Target, a HigA family addiction module antitoxin from Thalassobaculum sp. (possibly one domain of it): MVVTLSSSVEVPTDRNRHPGEVLADELAALGMSVAALARASGIPSTYLAEIVASRRPVTPEIALRLADSVGPSARFWLSLQASHDRAAHHHAIRPRDRRAG

Starting design, an 83-residue minibinder: SPLREVDIPLTEEEVRELLRREKRYLKEFERREREGLPPSPDGPYLYLTFYPRSGPVRFRVNKEKAKAMIRELERLLRELEAQ

The site has two parts. The target's N-terminal strand, Val3 to Glu10, pairs with the binder's first strand. A helical surface of the target, including Val22, Glu26, Ala29, Leu30, Phe76 and Leu80, meets the binder's first helix, its second strand and the loop that follows.

All structures and binding outcomes here are computed, and none is measured. Each variant is made from the current lead, the best design so far, and compared with it.

## Variant 1: Glu5→Trp

Is Glu5→Trp, in the binder's first strand, tolerated without loss of predicted affinity?

No, much of the predicted affinity is lost, and the starting design remains the current lead. Glu5 rests against target Ser8, whereas the tryptophan variant cannot be placed reliably on the target. A bulky ring may suit this small, polar neighbour poorly.

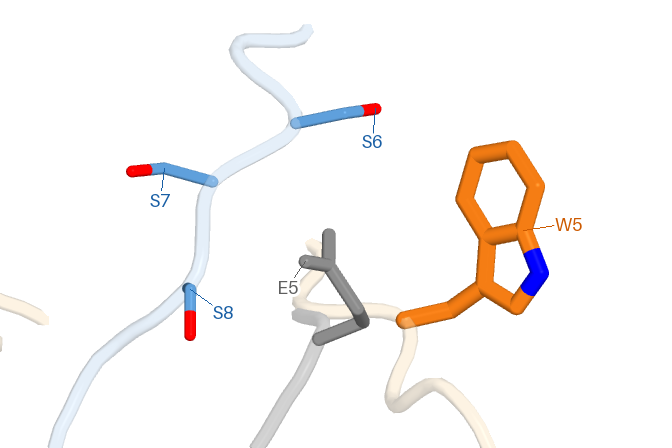
Glu5→Trp overlaid on the earlier pose near target Ser6, Ser7 and Ser8, with the old side chain gray, the new one orange and target residues blue. The close-ups each come from a single predicted structure, whose polar contacts are dashed; the text follows the consensus of the predictions, so the two can differ.

## Variant 2: Pro9→Leu

What does Pro9→Leu, further along that strand, do to predicted affinity?

It raises it greatly, and the edit is carried forward. Pro9 only grazes target Val3 and Thr4, while leucine packs against Thr4. Elsewhere, binder Pro41 and Tyr47 reach target Ala28 and Asp25, though binder Glu13 loses its salt bridge to target Arg75. Leucine may help both through packing and by freeing the strand from proline's backbone constraint.

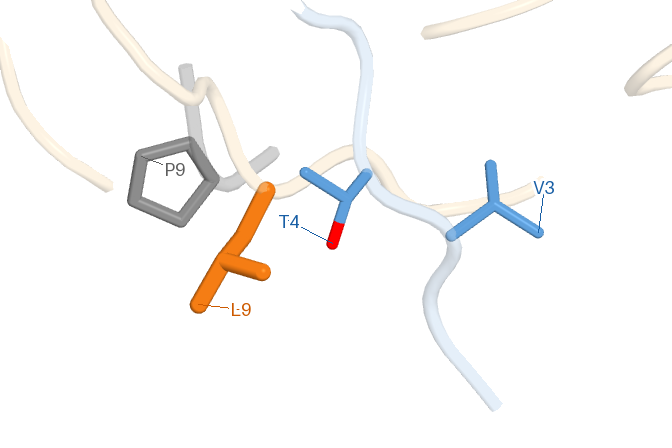
Pro9→Leu beside target Val3 and Thr4.

## Variant 3: Tyr51→Leu

Is Tyr51→Leu, in the loop after the binder's second strand, likely to hurt the interaction?

No, it is predicted to help, and it joins Leu9 in the current lead. Tyrosine touches target Phe76, Ser79, Leu80 and Ser83 and hydrogen-bonds to the Ser79 backbone. Leucine keeps only the hydrophobic partners, Phe76 and Leu80, which suggests that a compact nonpolar fit matters more here than broad contact.

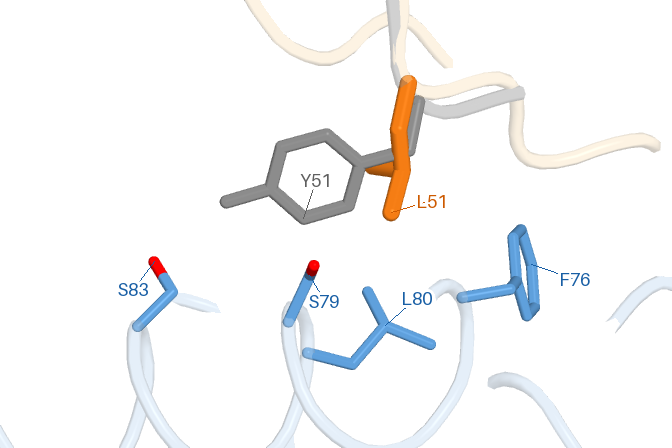
Tyr51→Leu with target Phe76, Ser79, Leu80 and Ser83.

## Variant 4: Thr49→Asp

Does the variant with Thr49→Asp in the binder's second strand lose predicted affinity?

Yes, predicted affinity falls, so Thr49 stays. Threonine lies against target Val22 and Phe76. Aspartate keeps Val22 and gains a salt bridge to target Arg17, but gives up Phe76 and sits close to target Asp25. Repulsion between the two acids and the lost packing probably outweigh the new bridge.

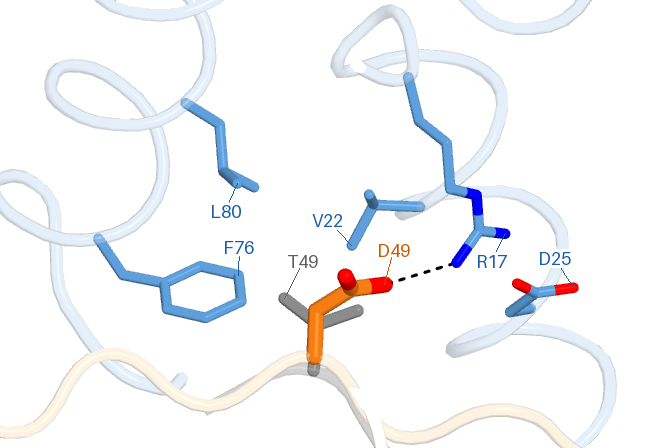
Thr49→Asp among target Arg17, Val22, Asp25, Phe76 and Leu80.

## Variant 5: Glu5→Trp

With Leu9 and Leu51 now in the binder, is Glu5→Trp tolerated without loss of computed affinity?

No, computed affinity drops steeply, and the edit is discarded. Glu5 still lies against target Ser8 in the current lead, and tryptophan again leaves no dependable binding arrangement. The two retained edits do not rescue it.

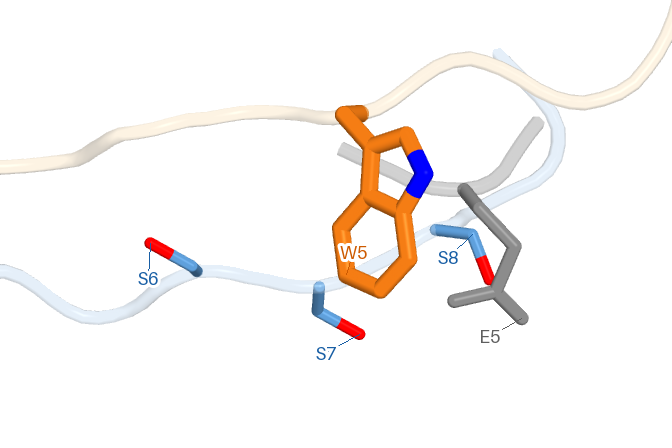
Glu5→Trp beside target Ser6, Ser7 and Ser8.

## Variant 6: Val6→Asn

What does Val6→Asn, in the middle of the binder's first strand, do to modelled affinity?

It reduces it sharply, and Val6 is kept. Valine makes a backbone hydrogen bond with target Ser7 and packs against target Val9. Asparagine merely brushes target Leu5 and Ser7, and the binder's first three residues lose contacts with target Glu10 and Val11. Being polar and a poorer strand former, asparagine plausibly loosens this end of the pairing.

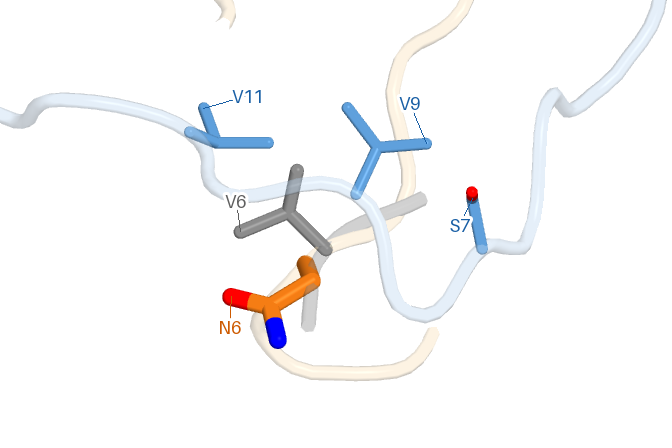
Val6→Asn with target Ser7, Val9 and Val11.

## Variant 7: Leu80→Tyr

Is Leu80→Tyr, in the binder's second helix, expected to hurt the interaction?

Yes, it is predicted to hurt badly, and the current lead stands. Binder Leu80 nestles against target Met1 and Val3, both nonpolar. With tyrosine, the binder's position becomes uncertain, perhaps because the larger, hydroxyl-tipped ring fits poorly between them.

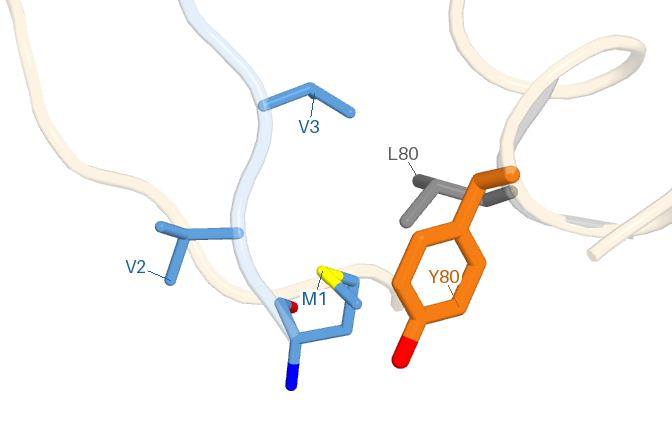
Binder Leu80→Tyr overlaid on the earlier pose near target Met1, Val2 and Val3.

## Variant 8: Phe59→Tyr

Does the variant with Phe59→Tyr in the binder's third strand lose predicted affinity?

Yes, the predicted loss is large, so Phe59 stays. Phenylalanine presses on target Val9, while tyrosine only skims Val9 and Glu10. Some contacts appear elsewhere, but binder Lys65 loses its hydrogen bonds to target Ser7 and Ser8. The added hydroxyl may be hard to accommodate, nudging the ring off its nonpolar seat.

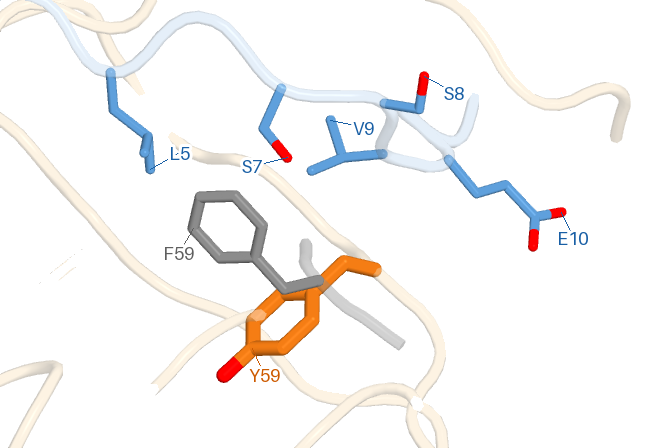
Phe59→Tyr with target Leu5 and Ser7 through Glu10.

## Variant 9: Glu5→Ser

Is Glu5→Ser, in the binder's first strand, tolerated without loss of modelled affinity?

No, modelled affinity falls heavily, and Glu5 remains. Where glutamate lies against target Ser8, the serine variant yields no trustworthy complex. Since small serine and large tryptophan both fare poorly, bulk alone is not the explanation. Glutamate's charge or shape may matter, but its contact does not show why.

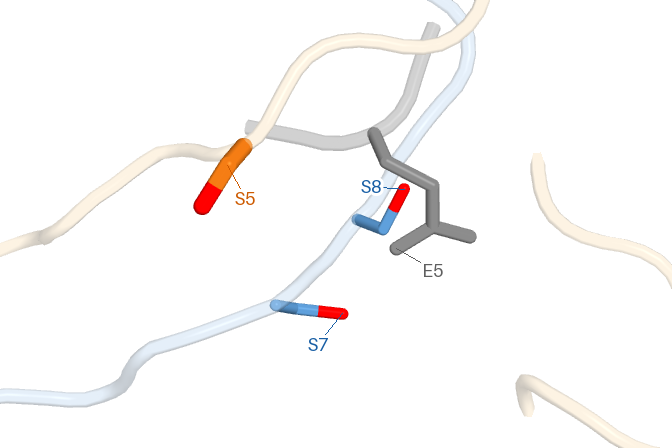
Glu5→Ser beside target Ser7 and Ser8.

## Variant 10: Glu28→Asp

What does Glu28→Asp, in the binder's first helix, do to computed affinity?

It lowers it greatly, and the edit is dropped. Glu28 touches target Ala29 in the current lead, but the aspartate variant has no reliable placement. The charge is unchanged, so shorter reach or aspartate's weaker preference for helices may be responsible.

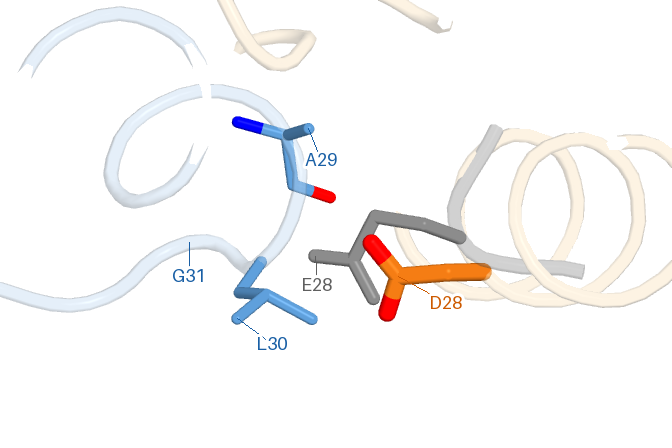
Glu28→Asp overlaid on the earlier pose near target Ala29, Leu30 and Gly31.

## Variant 11: Leu51→Phe

Is Leu51→Phe, in the loop after the binder's second strand, likely to harm the interaction?

Yes, the predicted harm is severe, and Leu51 stays. Phenylalanine keeps leucine's contacts with target Phe76 and Leu80 and adds target Ser79 and Ser83, much like the original tyrosine. Meanwhile, binder Thr49 loses Phe76. Both aromatic residues trail leucine, which suggests that a ring crowds this patch.

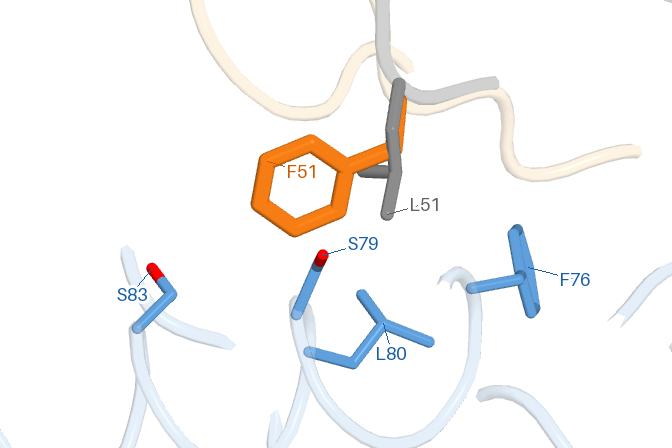
Leu51→Phe with target Phe76, Ser79, Leu80 and Ser83.

## Variant 12: Leu3→Ser

Does the variant with Leu3→Ser at the start of the binder's first strand lose predicted affinity?

No, predicted affinity is about the same, and the current lead keeps Leu3. Leucine leans on target Glu10, whereas serine makes only glancing contact with target Ser8 through Val11. This side chain's packing appears to contribute little.

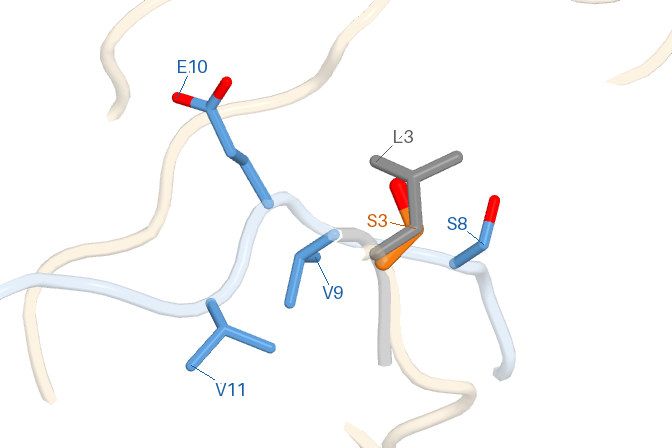
Leu3→Ser beside target Ser8, Val9, Glu10 and Val11.

## Variant 13: Leu80→Val

Is Leu80→Val, in the binder's second helix, tolerated without loss of predicted affinity?

No, predicted affinity declines sharply, so leucine is retained. Leucine reaches target Met1 and Val3, while the valine variant cannot be positioned with confidence. Valine is shorter and less suited to a helix. Together with the tyrosine result, this points to a need for leucine's size and shape.

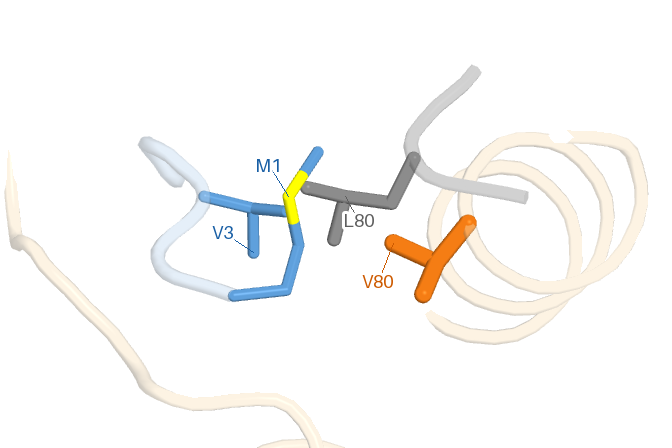
Binder Leu80→Val with target Met1 and Val3.

## Variant 14: Leu46→Ile

What does Leu46→Ile, in the binder's second strand, do to modelled affinity?

It raises it, and this variant becomes the current lead. Leucine touches target Ala28 and Ala29, and isoleucine only Ala29. Binder Glu28 and Tyr47 also lose contacts, but binder Glu17 gains target Pro72, binder Tyr25 settles against target Glu26, and binder Arg24 hydrogen-bonds to the backbone of target Val70. Isoleucine's β-branching favors strands and may help seat the first helix indirectly.

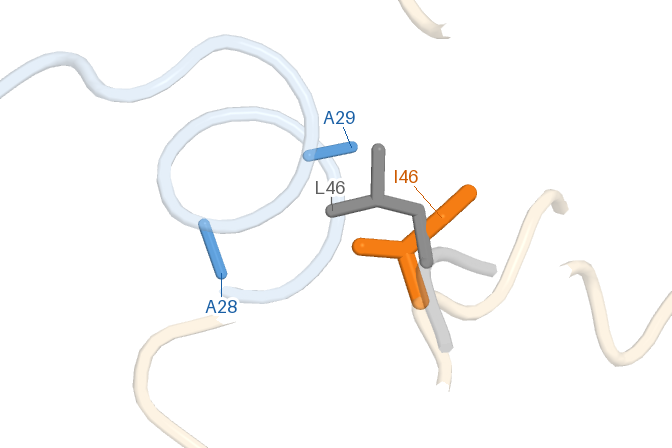
Leu46→Ile beside target Ala28 and Ala29.

## Variant 15: Arg21→Gly

Is Arg21→Gly, in the binder's first helix, expected to hurt the interaction?

Yes, the predicted damage is large, and Arg21 stays. Arginine forms a salt bridge with target Glu26 and lies against target Pro72. Glycine has no side chain for either job, and no convincing complex emerges. Its flexibility may also weaken the helix.

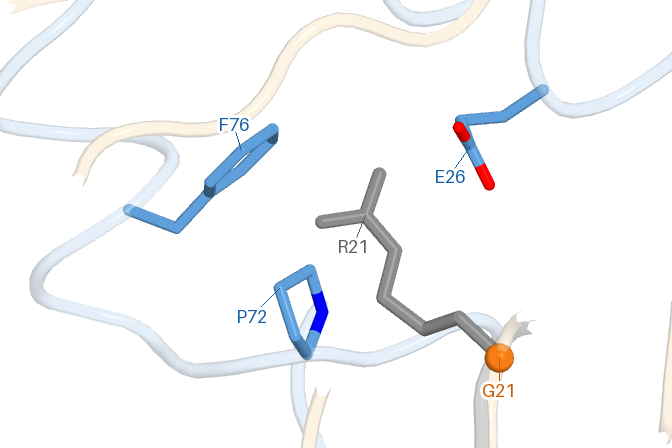
Arg21→Gly overlaid on the earlier pose near target Glu26, Pro72 and Phe76.

## Variant 16: Glu17→Asp

Does the variant with Glu17→Asp in the same helix lose computed affinity?

Yes, the computed loss is large, and Glu17 is kept. Glutamate reaches target Pro72, while aspartate holds no consistent target contact. The binder shifts, and although its Leu9 and Leu51 pick up contacts, its Pro2 and Arg24 lose hydrogen bonds to target Val11 and Val70. As at position 28, the shorter acid probably offers less reach and less helix stability.

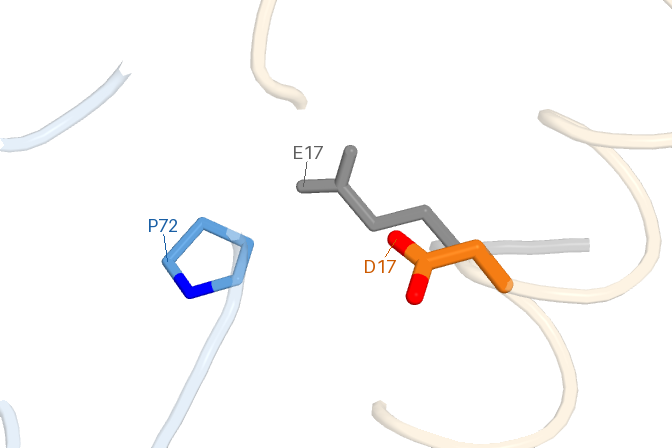
Glu17→Asp beside target Pro72.

## The resulting design

The best design overall combines Pro9→Leu, Tyr51→Leu and Leu46→Ile. It has a confidently modelled interface and is predicted to bind far better than the starting design.

Its sequence: SPLREVDILLTEEEVRELLRREKRYLKEFERREREGLPPSPDGPYIYLTFLPRSGPVRFRVNKEKAKAMIRELERLLRELEAQ

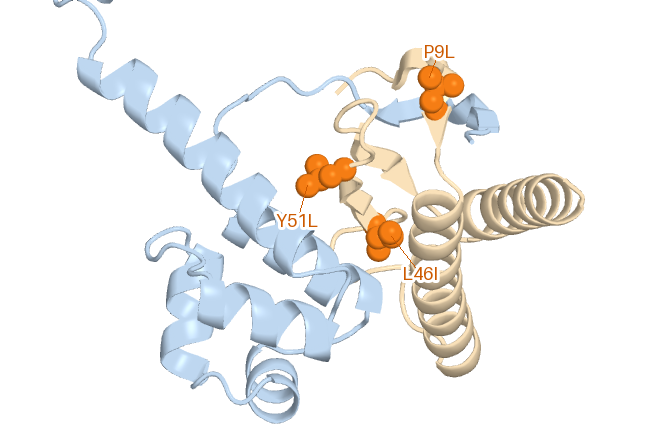
The whole final complex, with the target pale blue, the binder pale orange and side chains that differ from the start as orange spheres.

Along the target's N-terminal strand, the predictions favor backbone pairing through binder Arg4, Val6, Ile8 and Leu10, with leucine preferred to proline at position 9. They favor nonpolar Val6 and Phe59 against target Val9, and binder Leu80 against target Met1 and Val3. Binder position 5 prefers glutamate for unclear reasons, while position 3 accepts leucine or serine.

On the target's helical surface, they favor binder Ile46 against target Ala29, uncharged Thr49 against target Val22 and Phe76, and compact Leu51 against target Phe76 and Leu80. The binder's first helix does best with long side chains: arginine at 21 to pair with target Glu26, and glutamate at 17 and 28.

In the binder, the predictions argue against added polarity at 6 or 59, aromatic rings at 51, an acid at 49 near target Asp25, tyrosine or valine at 80, and shortened side chains at 17, 21 or 28. They favor side chains that fit both their backbone and their target partner over those that simply touch more residues.